A minibinder against magnesium-dependent phosphatase-1

The target was magnesium-dependent phosphatase-1 from Tetranychidae, possibly a single domain of the protein.

Target sequence: MKLTSLLRAAGKPRLAMIDLDFTLWPWGVDKFKMVPPYFKKDDGVYDSKGVKMEPFPEAEKALRLIKEHGIDLAAVSRSYYYHGGPVLLFYYGWSELFAHQEVFPARKTHHVTKLHEATGIPYSEMLLFDDEKRNIDDLSPLGVHCVEVNPNQGLTLNLVKKALESFGQLSGDQQQRAKIAG

Starting binder sequence: MKKDKEDMDKEEIEKLKKDVEDFKEKLKKLYEKAKSSGDKSELNQKFIKLYPMMIKNLDSFLDYLSE

Co-folded model of the target and the binder:
Amino acid sequence: MKLTSLLRAAGKPRLAMIDLDFTLWPWGVDKFKMVPPYFKKDDGVYDSKGVKMEPFPEAEKALRLIKEHGIDLAAVSRSYYYHGGPVLLFYYGWSELFAHQEVFPARKTHHVTKLHEATGIPYSEMLLFDDEKRNIDDLSPLGVHCVEVNPNQGLTLNLVKKALESFGQLSGDQQQRAKIAG
Amino acid sequence: MKKDKEDMDKEEIEKLKKDVEDFKEKLKKLYEKAKSSGDKSELNQKFIKLYPMMIKNLDSFLDYLSE
Repeated sequence: MKLTSLLRAAGKPRLAMIDLDFTLWPWGVDKFKMVPPYFKKDDGVYDSKGVKMEPFPEAEKALRLIKEHGIDLAAVSRSYYYHGGPVLLFYYGWSELFAHQEVFPARKTHHVTKLHEATGIPYSEMLLFDDEKRNIDDLSPLGVHCVEVNPNQGLTLNLVKKALESFGQLSGDQQQRAKIAG
Repeated sequence: MKKDKEDMDKEEIEKLKKDVEDFKEKLKKLYEKAKSSGDKSELNQKFIKLYPMMIKNLDSFLDYLSE
């Protein structure tokens, strides 16, 4: 790898961690508003009561935009219904977009630690999209670049574009602050 | 969120580990049937391909519960 490629990589995240509920779709799988089991039909995904389960309209395009920048995706979820999110990713055809899935009911510091251990990616090179402030509050002190998602809109193209632009600036500021503190 | 692992007693943790292990076994049986079925549907083929990732996630959950 050339030195210039390393410097460019330092200006973008190597991993984008994506919350599921209220980030990719407008419900919480462990609240059972959509009643499991879920079914894939020719025209979409349905819950057990026949209600169509539609993700946020820009979710897929936003995920693909992140991947187009050469950034790996990880699904991260605290859901007690640990089947639900992975099944939906599979039915929507999004499972192959994700290099990693970490779905278990814990504070997301556990998910991020497992991803760090599995990949060697520093926390400062990780980006989080999450609709819950508590997750942002837990991960920001580790050096993860956190982006709050509006739970009424979910993940959008505009949010991804702004997050990637902001990451380059904030990553530079974090490096400068570490030098000053040292 | 209702409970973190720290709020669960040992019996609750063991029950959850058992549930996850049972689900892994159900997925394994589904995987074996999918491979042997001759079903060439896109959904079945994608399930076969993604099964290792599904298992890896469940192993991550079991690892967390064992910490």

All structures and effects on binding described here were computed, and none has been tested by experiment.

The first design made the replacement Leu50→Gln in the binder's second helix, where leucine had rested against the target's Phe90 and Ser95. Think of it as a predicted upgrade to binding; it became the running best. Gln50 kept the contact with Ser95 but left Phe90, and the binder's Glu67 gained a salt bridge to the target's Lys114. An amide may suit the polar surroundings of Ser95, although the distant salt bridge could also have contributed.

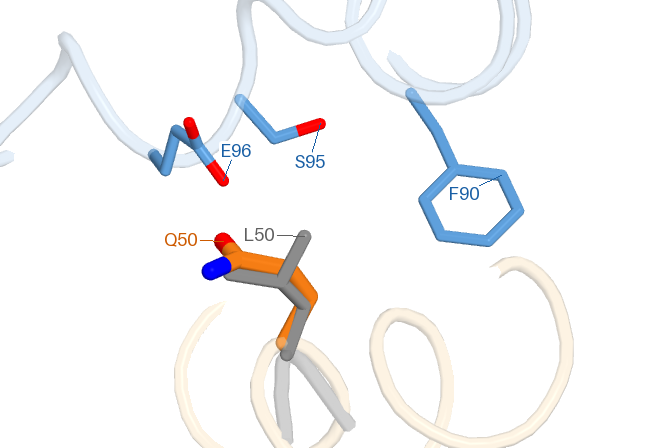
Leu50→Gln beside the target's Phe90, Ser95 and Glu96, with the old side chain in gray, the new one in orange and target residues in blue. These views use one predicted model apiece and draw its polar contacts as dashes; a bond that most other predictions lack is treated as absent in the text.

Tyr64→Arg changed a residue near the end of the same helix, whose ring lay against the target's Phe104, Ala106 and His110. Once it was made, the predicted interaction was severely undermined, and the running best stood. The binder could no longer be placed with confidence. Arginine probably could not cover this patch as a ring did, and it would have brought positive charge near the target's Lys114.

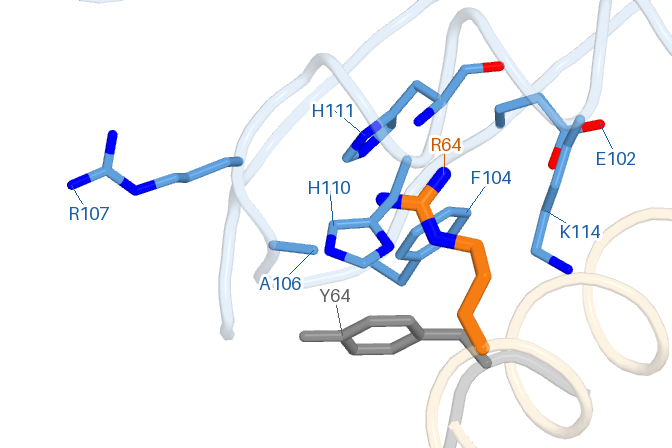
Tyr64→Arg, overlaid on the earlier pose, with target residues including Phe104, Ala106, His110 and Lys114.

Next came Ser60→Asp. The binder's serine had made a hydrogen bond to the target's Glu102 and touched Lys114. After this replacement, the binder was expected to bind far more loosely, and the design was dropped. No reliable arrangement of the complex emerged. The likely cause was the exchange of a hydrogen-bond donor for a carboxylate that would repel Glu102.

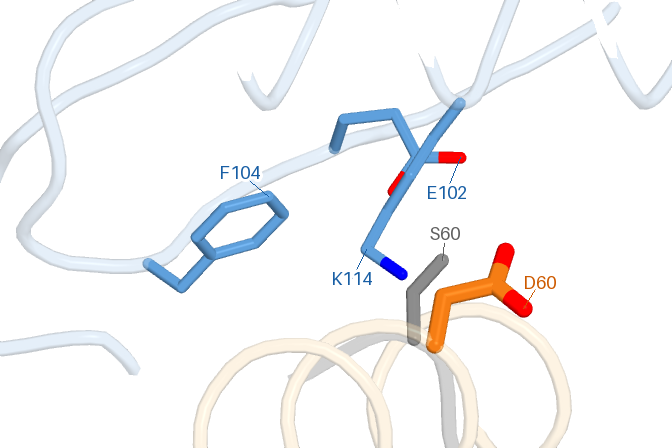
Ser60→Asp, overlaid on the earlier pose, with the target's Glu102, Phe104 and Lys114.

Leu43→Ala shortened a second-helix side chain that had packed against the target's Phe90. On the matter of this replacement, predicted binding suffered, so leucine stayed. Ala43 only grazed Phe90, and the salt bridge from the binder's Glu67 to the target's Lys114 disappeared. A methyl group was probably too short to shield the aromatic ring from water.

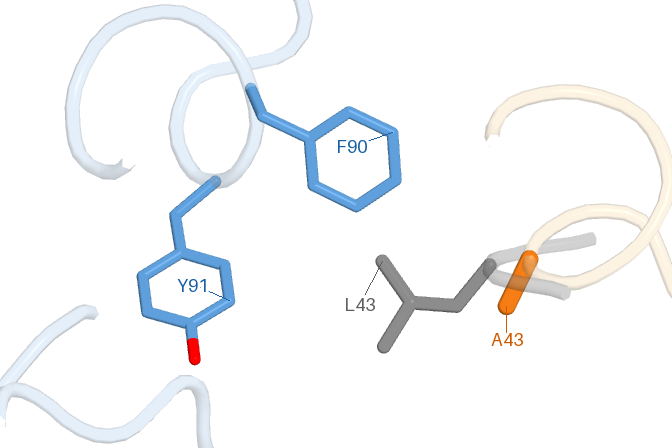
Leu43→Ala beside the target's Phe90 and Tyr91.

Phe61→Tyr added a hydroxyl to a second-helix ring that sat against the target's Tyr82, Phe104 and Pro105. Think of this as an upgrade to modelled binding, and it was carried forward as the running best. Tyr61 kept the same partners. Elsewhere, the binder's Lys46 gained a salt bridge to the target's Glu96, while binder Asp4 left target Arg78 and Ala106 and formed a hydrogen bond to Tyr80. Binder Leu16 lost touch with that tyrosine. The hydroxyl had no evident bonding partner, so the benefit may have come from a small shift in how the binder sat.

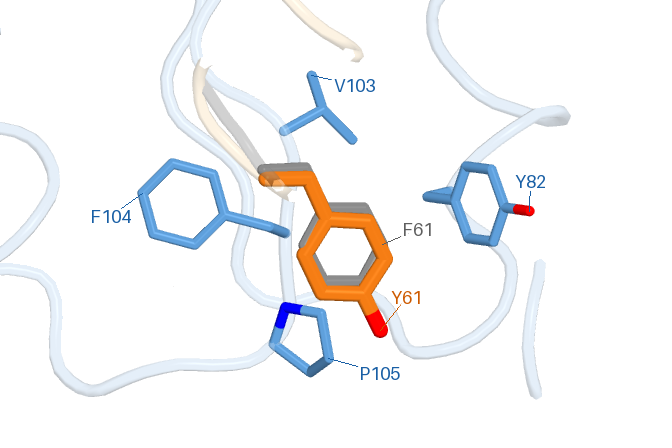
Phe61→Tyr among the target's Tyr82, Val103, Phe104 and Pro105.

Met53→Leu altered the middle of the second helix, where methionine reached the target's Ala99, His100 and Gln101. Once it was made, the computed interaction was about the same as in the running best, which retained methionine. Leu53 touched His100 and Gln101 but not Ala99. The binder's Gln50 gained contact with the target's Glu96, and its Ser60 lost contact with Lys114. Another bulky nonpolar side chain apparently filled this space adequately.

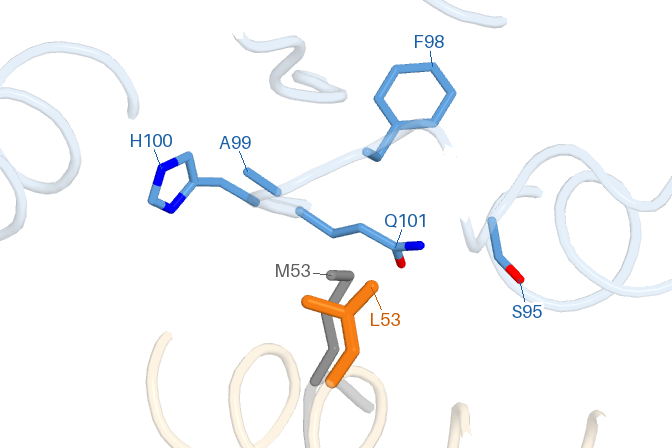
Met53→Leu near the target's Ala99, His100 and Gln101.

Met53→Ser put a small polar residue in place of the same methionine, facing target residues Ala99 to Gln101. After this replacement, the binder was predicted to bind much more loosely, and it was set aside. Its position on the target became uncertain. Given that leucine had been tolerated, the result suggested that this site needed nonpolar bulk more than methionine in particular.

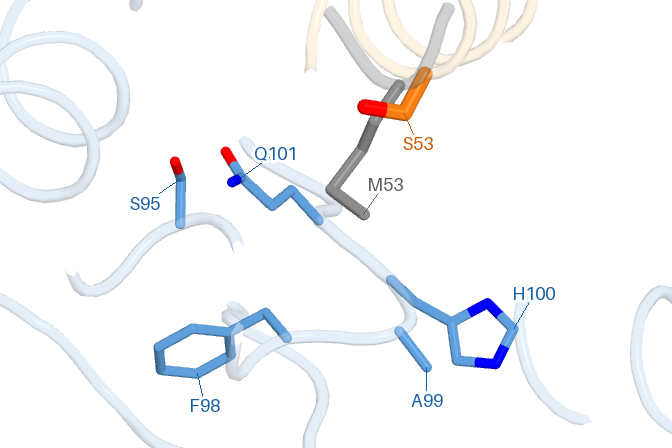
Met53→Ser, overlaid on the earlier pose, with the target's Ala99, His100 and Gln101.

Lys3→Ile fell in the binder's N-terminal loop, where lysine had only brushed the target's Tyr80. As for this replacement, expected binding suffered, and the running best was unchanged. Ile3 was just as peripheral, but the neighboring Lys2 lost both its packing against the target's Asp30 and its hydrogen bond to that residue's backbone. A branched, nonpolar residue may have disturbed the loop and so acted through its neighbor.

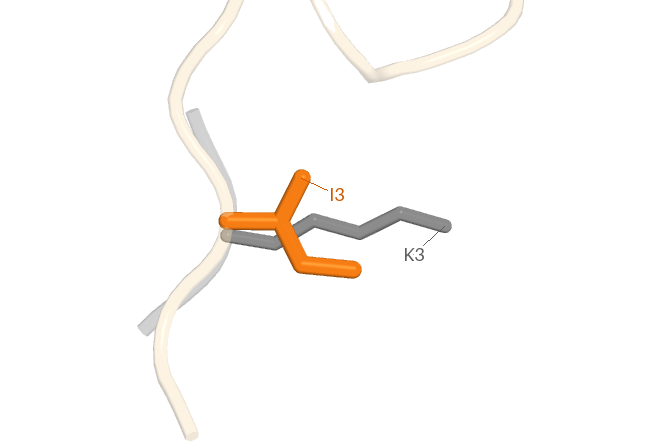
Lys3→Ile, with no target residue near enough to be drawn.

Met1→Gln/Lys46→Glu changed the binder's first residue, which had skimmed the target's Tyr80, and the second-helix lysine paired with the target's Glu96. Think of the pair as a large predicted downgrade to binding; neither was kept. Gln1 remained marginal, while Glu46 lay against the target's Phe90 without the salt bridge. New contacts formed from binder Phe23 to target Tyr82, Lys56 to Glu102, and Asn57 to the Gln101 backbone. Lost were those from binder Lys2 to target Asp30, Asp4 to Tyr80, and Val20 to Tyr82. Charge reversal near Glu96 was the more plausible cause, but neither replacement was tried alone.

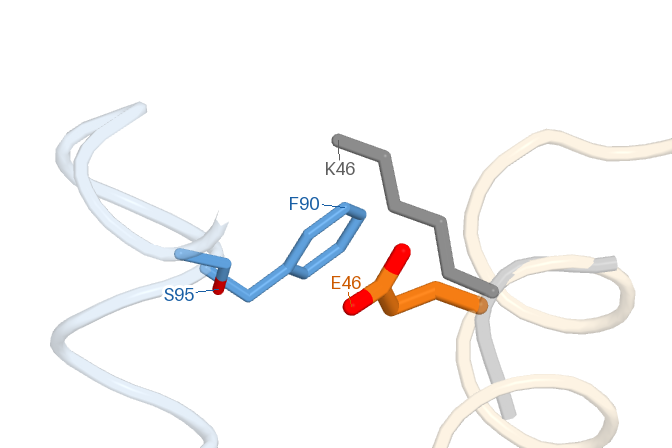
Lys46→Glu with the target's Phe90 and Ser95, the old binder overlaid on the new pose.

Met53→Ala/Asn57→Asp altered adjacent turns of the second helix. Methionine had covered the target's Ala99 to Gln101, while asparagine had touched Gln101 and Val103 and hydrogen-bonded to the Val103 backbone. Once both were made, the modelled interaction was greatly weakened, and the running best held. No dependable pose was found. Alanine removed bulk, as serine had, and aspartate lost the amide's ability to donate a hydrogen bond while adding charge near the target's Glu102. Either could have been responsible.

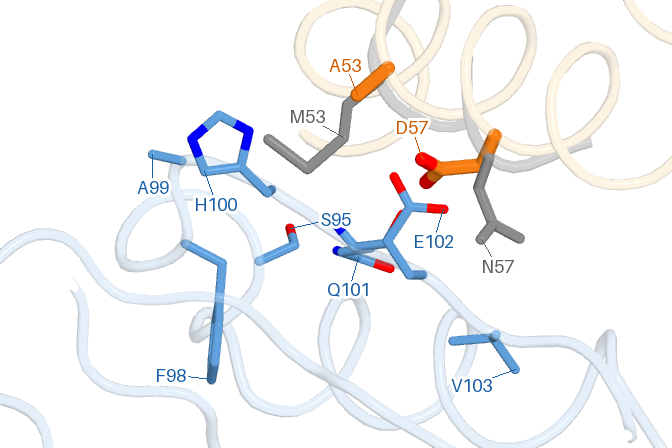
Met53→Ala/Asn57→Asp, overlaid on the earlier pose, along the target's Ala99 to Val103.

Val20→Thr exchanged a methyl for a hydroxyl in the binder's first helix, where valine leaned on the target's Tyr82. After this replacement, the binder was expected to hold the target far more weakly, so valine remained. The complex could not be modelled with confidence. Because the two residues have nearly the same shape, polarity was the likely problem, either against Tyr82 or within the binder's own packing.

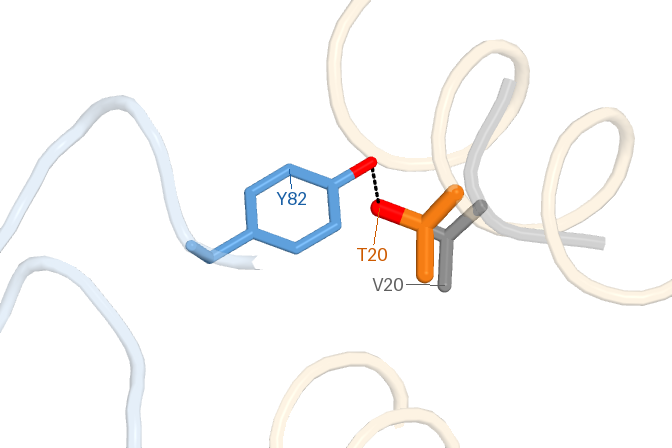
Val20→Thr beside the target's Tyr82.

Met53→Gly/Glu67→Gly removed the side chain facing the target's Ala99 to Gln101, along with the binder's C-terminal glutamate, then only lightly in contact with target His110 and Lys114. On the matter of this pair, predicted binding suffered heavily, and both were discarded. The binder found no convincing placement. This fitted the earlier results with small residues at position 53, and glycine also tends to destabilize a helix, though the share owed to Gly67 remained unknown.

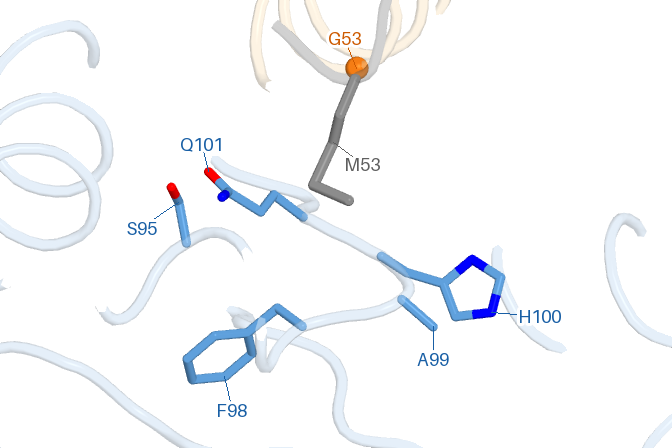
Met53→Gly, overlaid on the earlier pose, with the target's Ala99, His100 and Gln101.

Phe23→Lys replaced a first-helix ring that had packed against the target's His83. Think of it as a downgrade to computed binding, which left the running best in place. Lys23 still reached His83 and also touched the target's Tyr82. A flexible, charged chain probably packed less well between these rings than phenylalanine had against His83, despite its wider reach.

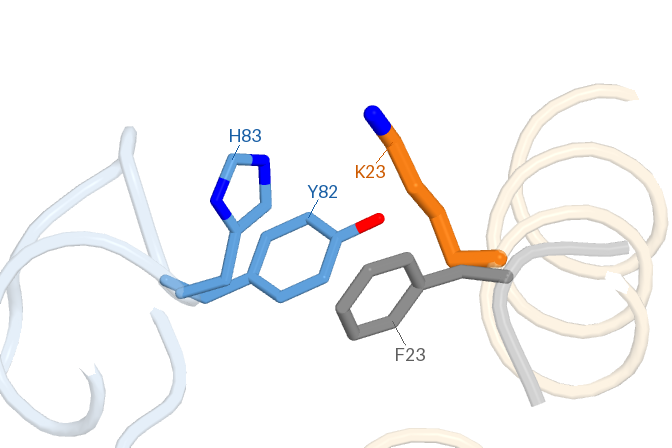
Phe23→Lys beside the target's Tyr82 and His83.

Gln50→Tyr/Met54→Phe introduced aromatic residues on successive turns of the second helix. Glutamine had touched the target's Ser95, and methionine its Phe90. Once they were made, the predicted interaction was strengthened, and this design became the running best. Tyr50 spanned Ser95 and Glu96, and Phe54 packed against Phe90, while binder Met53 lost contact with target Ala99 and binder Asn57 with target Gln101. Phenylalanine may have offered Phe90 a firmer partner, and tyrosine combined broad packing with a polar tip, but the gain could only be credited to the pair.

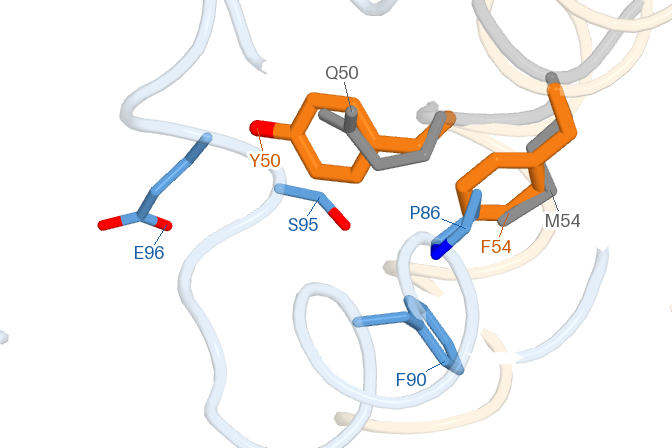
Gln50→Tyr/Met54→Phe with the target's Pro86, Phe90, Ser95 and Glu96.

Tyr50→Lys/Ser60→Lys changed the binder's tyrosine against target Ser95 and Glu96, and its serine against target Glu102 and Lys114. After these replacements, the binder was predicted to bind much more loosely, and neither was retained. No trustworthy pose remained, even though each lysine had a target glutamate nearby. Lys50 gave up the ring's packing, and Lys60 may have been too long for its site or repelled by Lys114; their effects could not be separated.

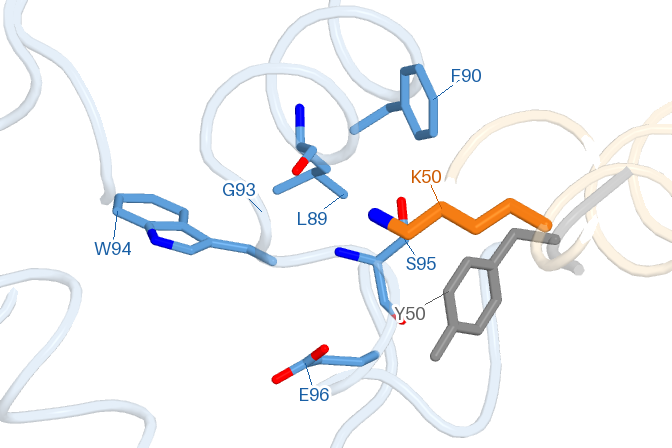
Tyr50→Lys, overlaid on the earlier pose, with target residues including Phe90, Ser95 and Glu96.

The best design overall was the one that introduced Gln50→Tyr/Met54→Phe. It differed from the start by Leu50→Tyr/Met54→Phe/Phe61→Tyr and was predicted to bind far better, with a confidently modelled interface.

Final binder sequence: MKKDKEDMDKEEIEKLKKDVEDFKEKLKKLYEKAKSSGDKSELNQKFIKYYPMFIKNLDSYLDYLSE

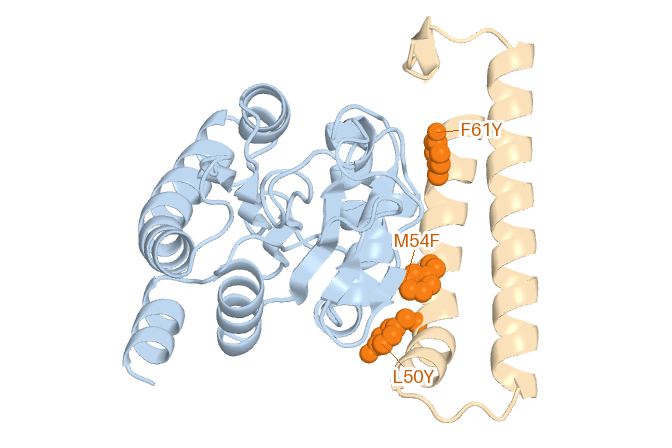
The whole final complex, with the target in pale blue, the binder in pale orange and the side chains that differ from the start as orange spheres.

The predictions favored a binder that covered the target's aromatic residues with nonpolar or aromatic side chains. Binder Leu43, Phe47 and Phe54 surrounded target Phe90, with Tyr50 alongside on Ser95 and Glu96. Binder Val20, Leu58 and Tyr61 met target Tyr82, and Phe23 met His83, while the rings of Tyr61 and Tyr64 covered the stretch from Phe104 to Ala106. Binder position 53, opposite target Gln101, called for the bulk of methionine or leucine. Binder positions 47 and 58 were never varied, so their importance was inferred from contacts alone.

The favored polar contacts ran from binder Ser60 to target Glu102, Asn57 to the Val103 backbone, Lys46 to Glu96 and Glu67 to Lys114, with N-terminal Lys2 and Asp4 reaching Asp30 and Tyr80. The predictions argued against shortening binder position 43, using small residues at 53, adding polarity at 20, placing isoleucine at 3, or introducing charge at 23, 60 or 64. Acidic residues at 46 and 57 and lysine at 50 were also disfavored, though each was seen only alongside another replacement.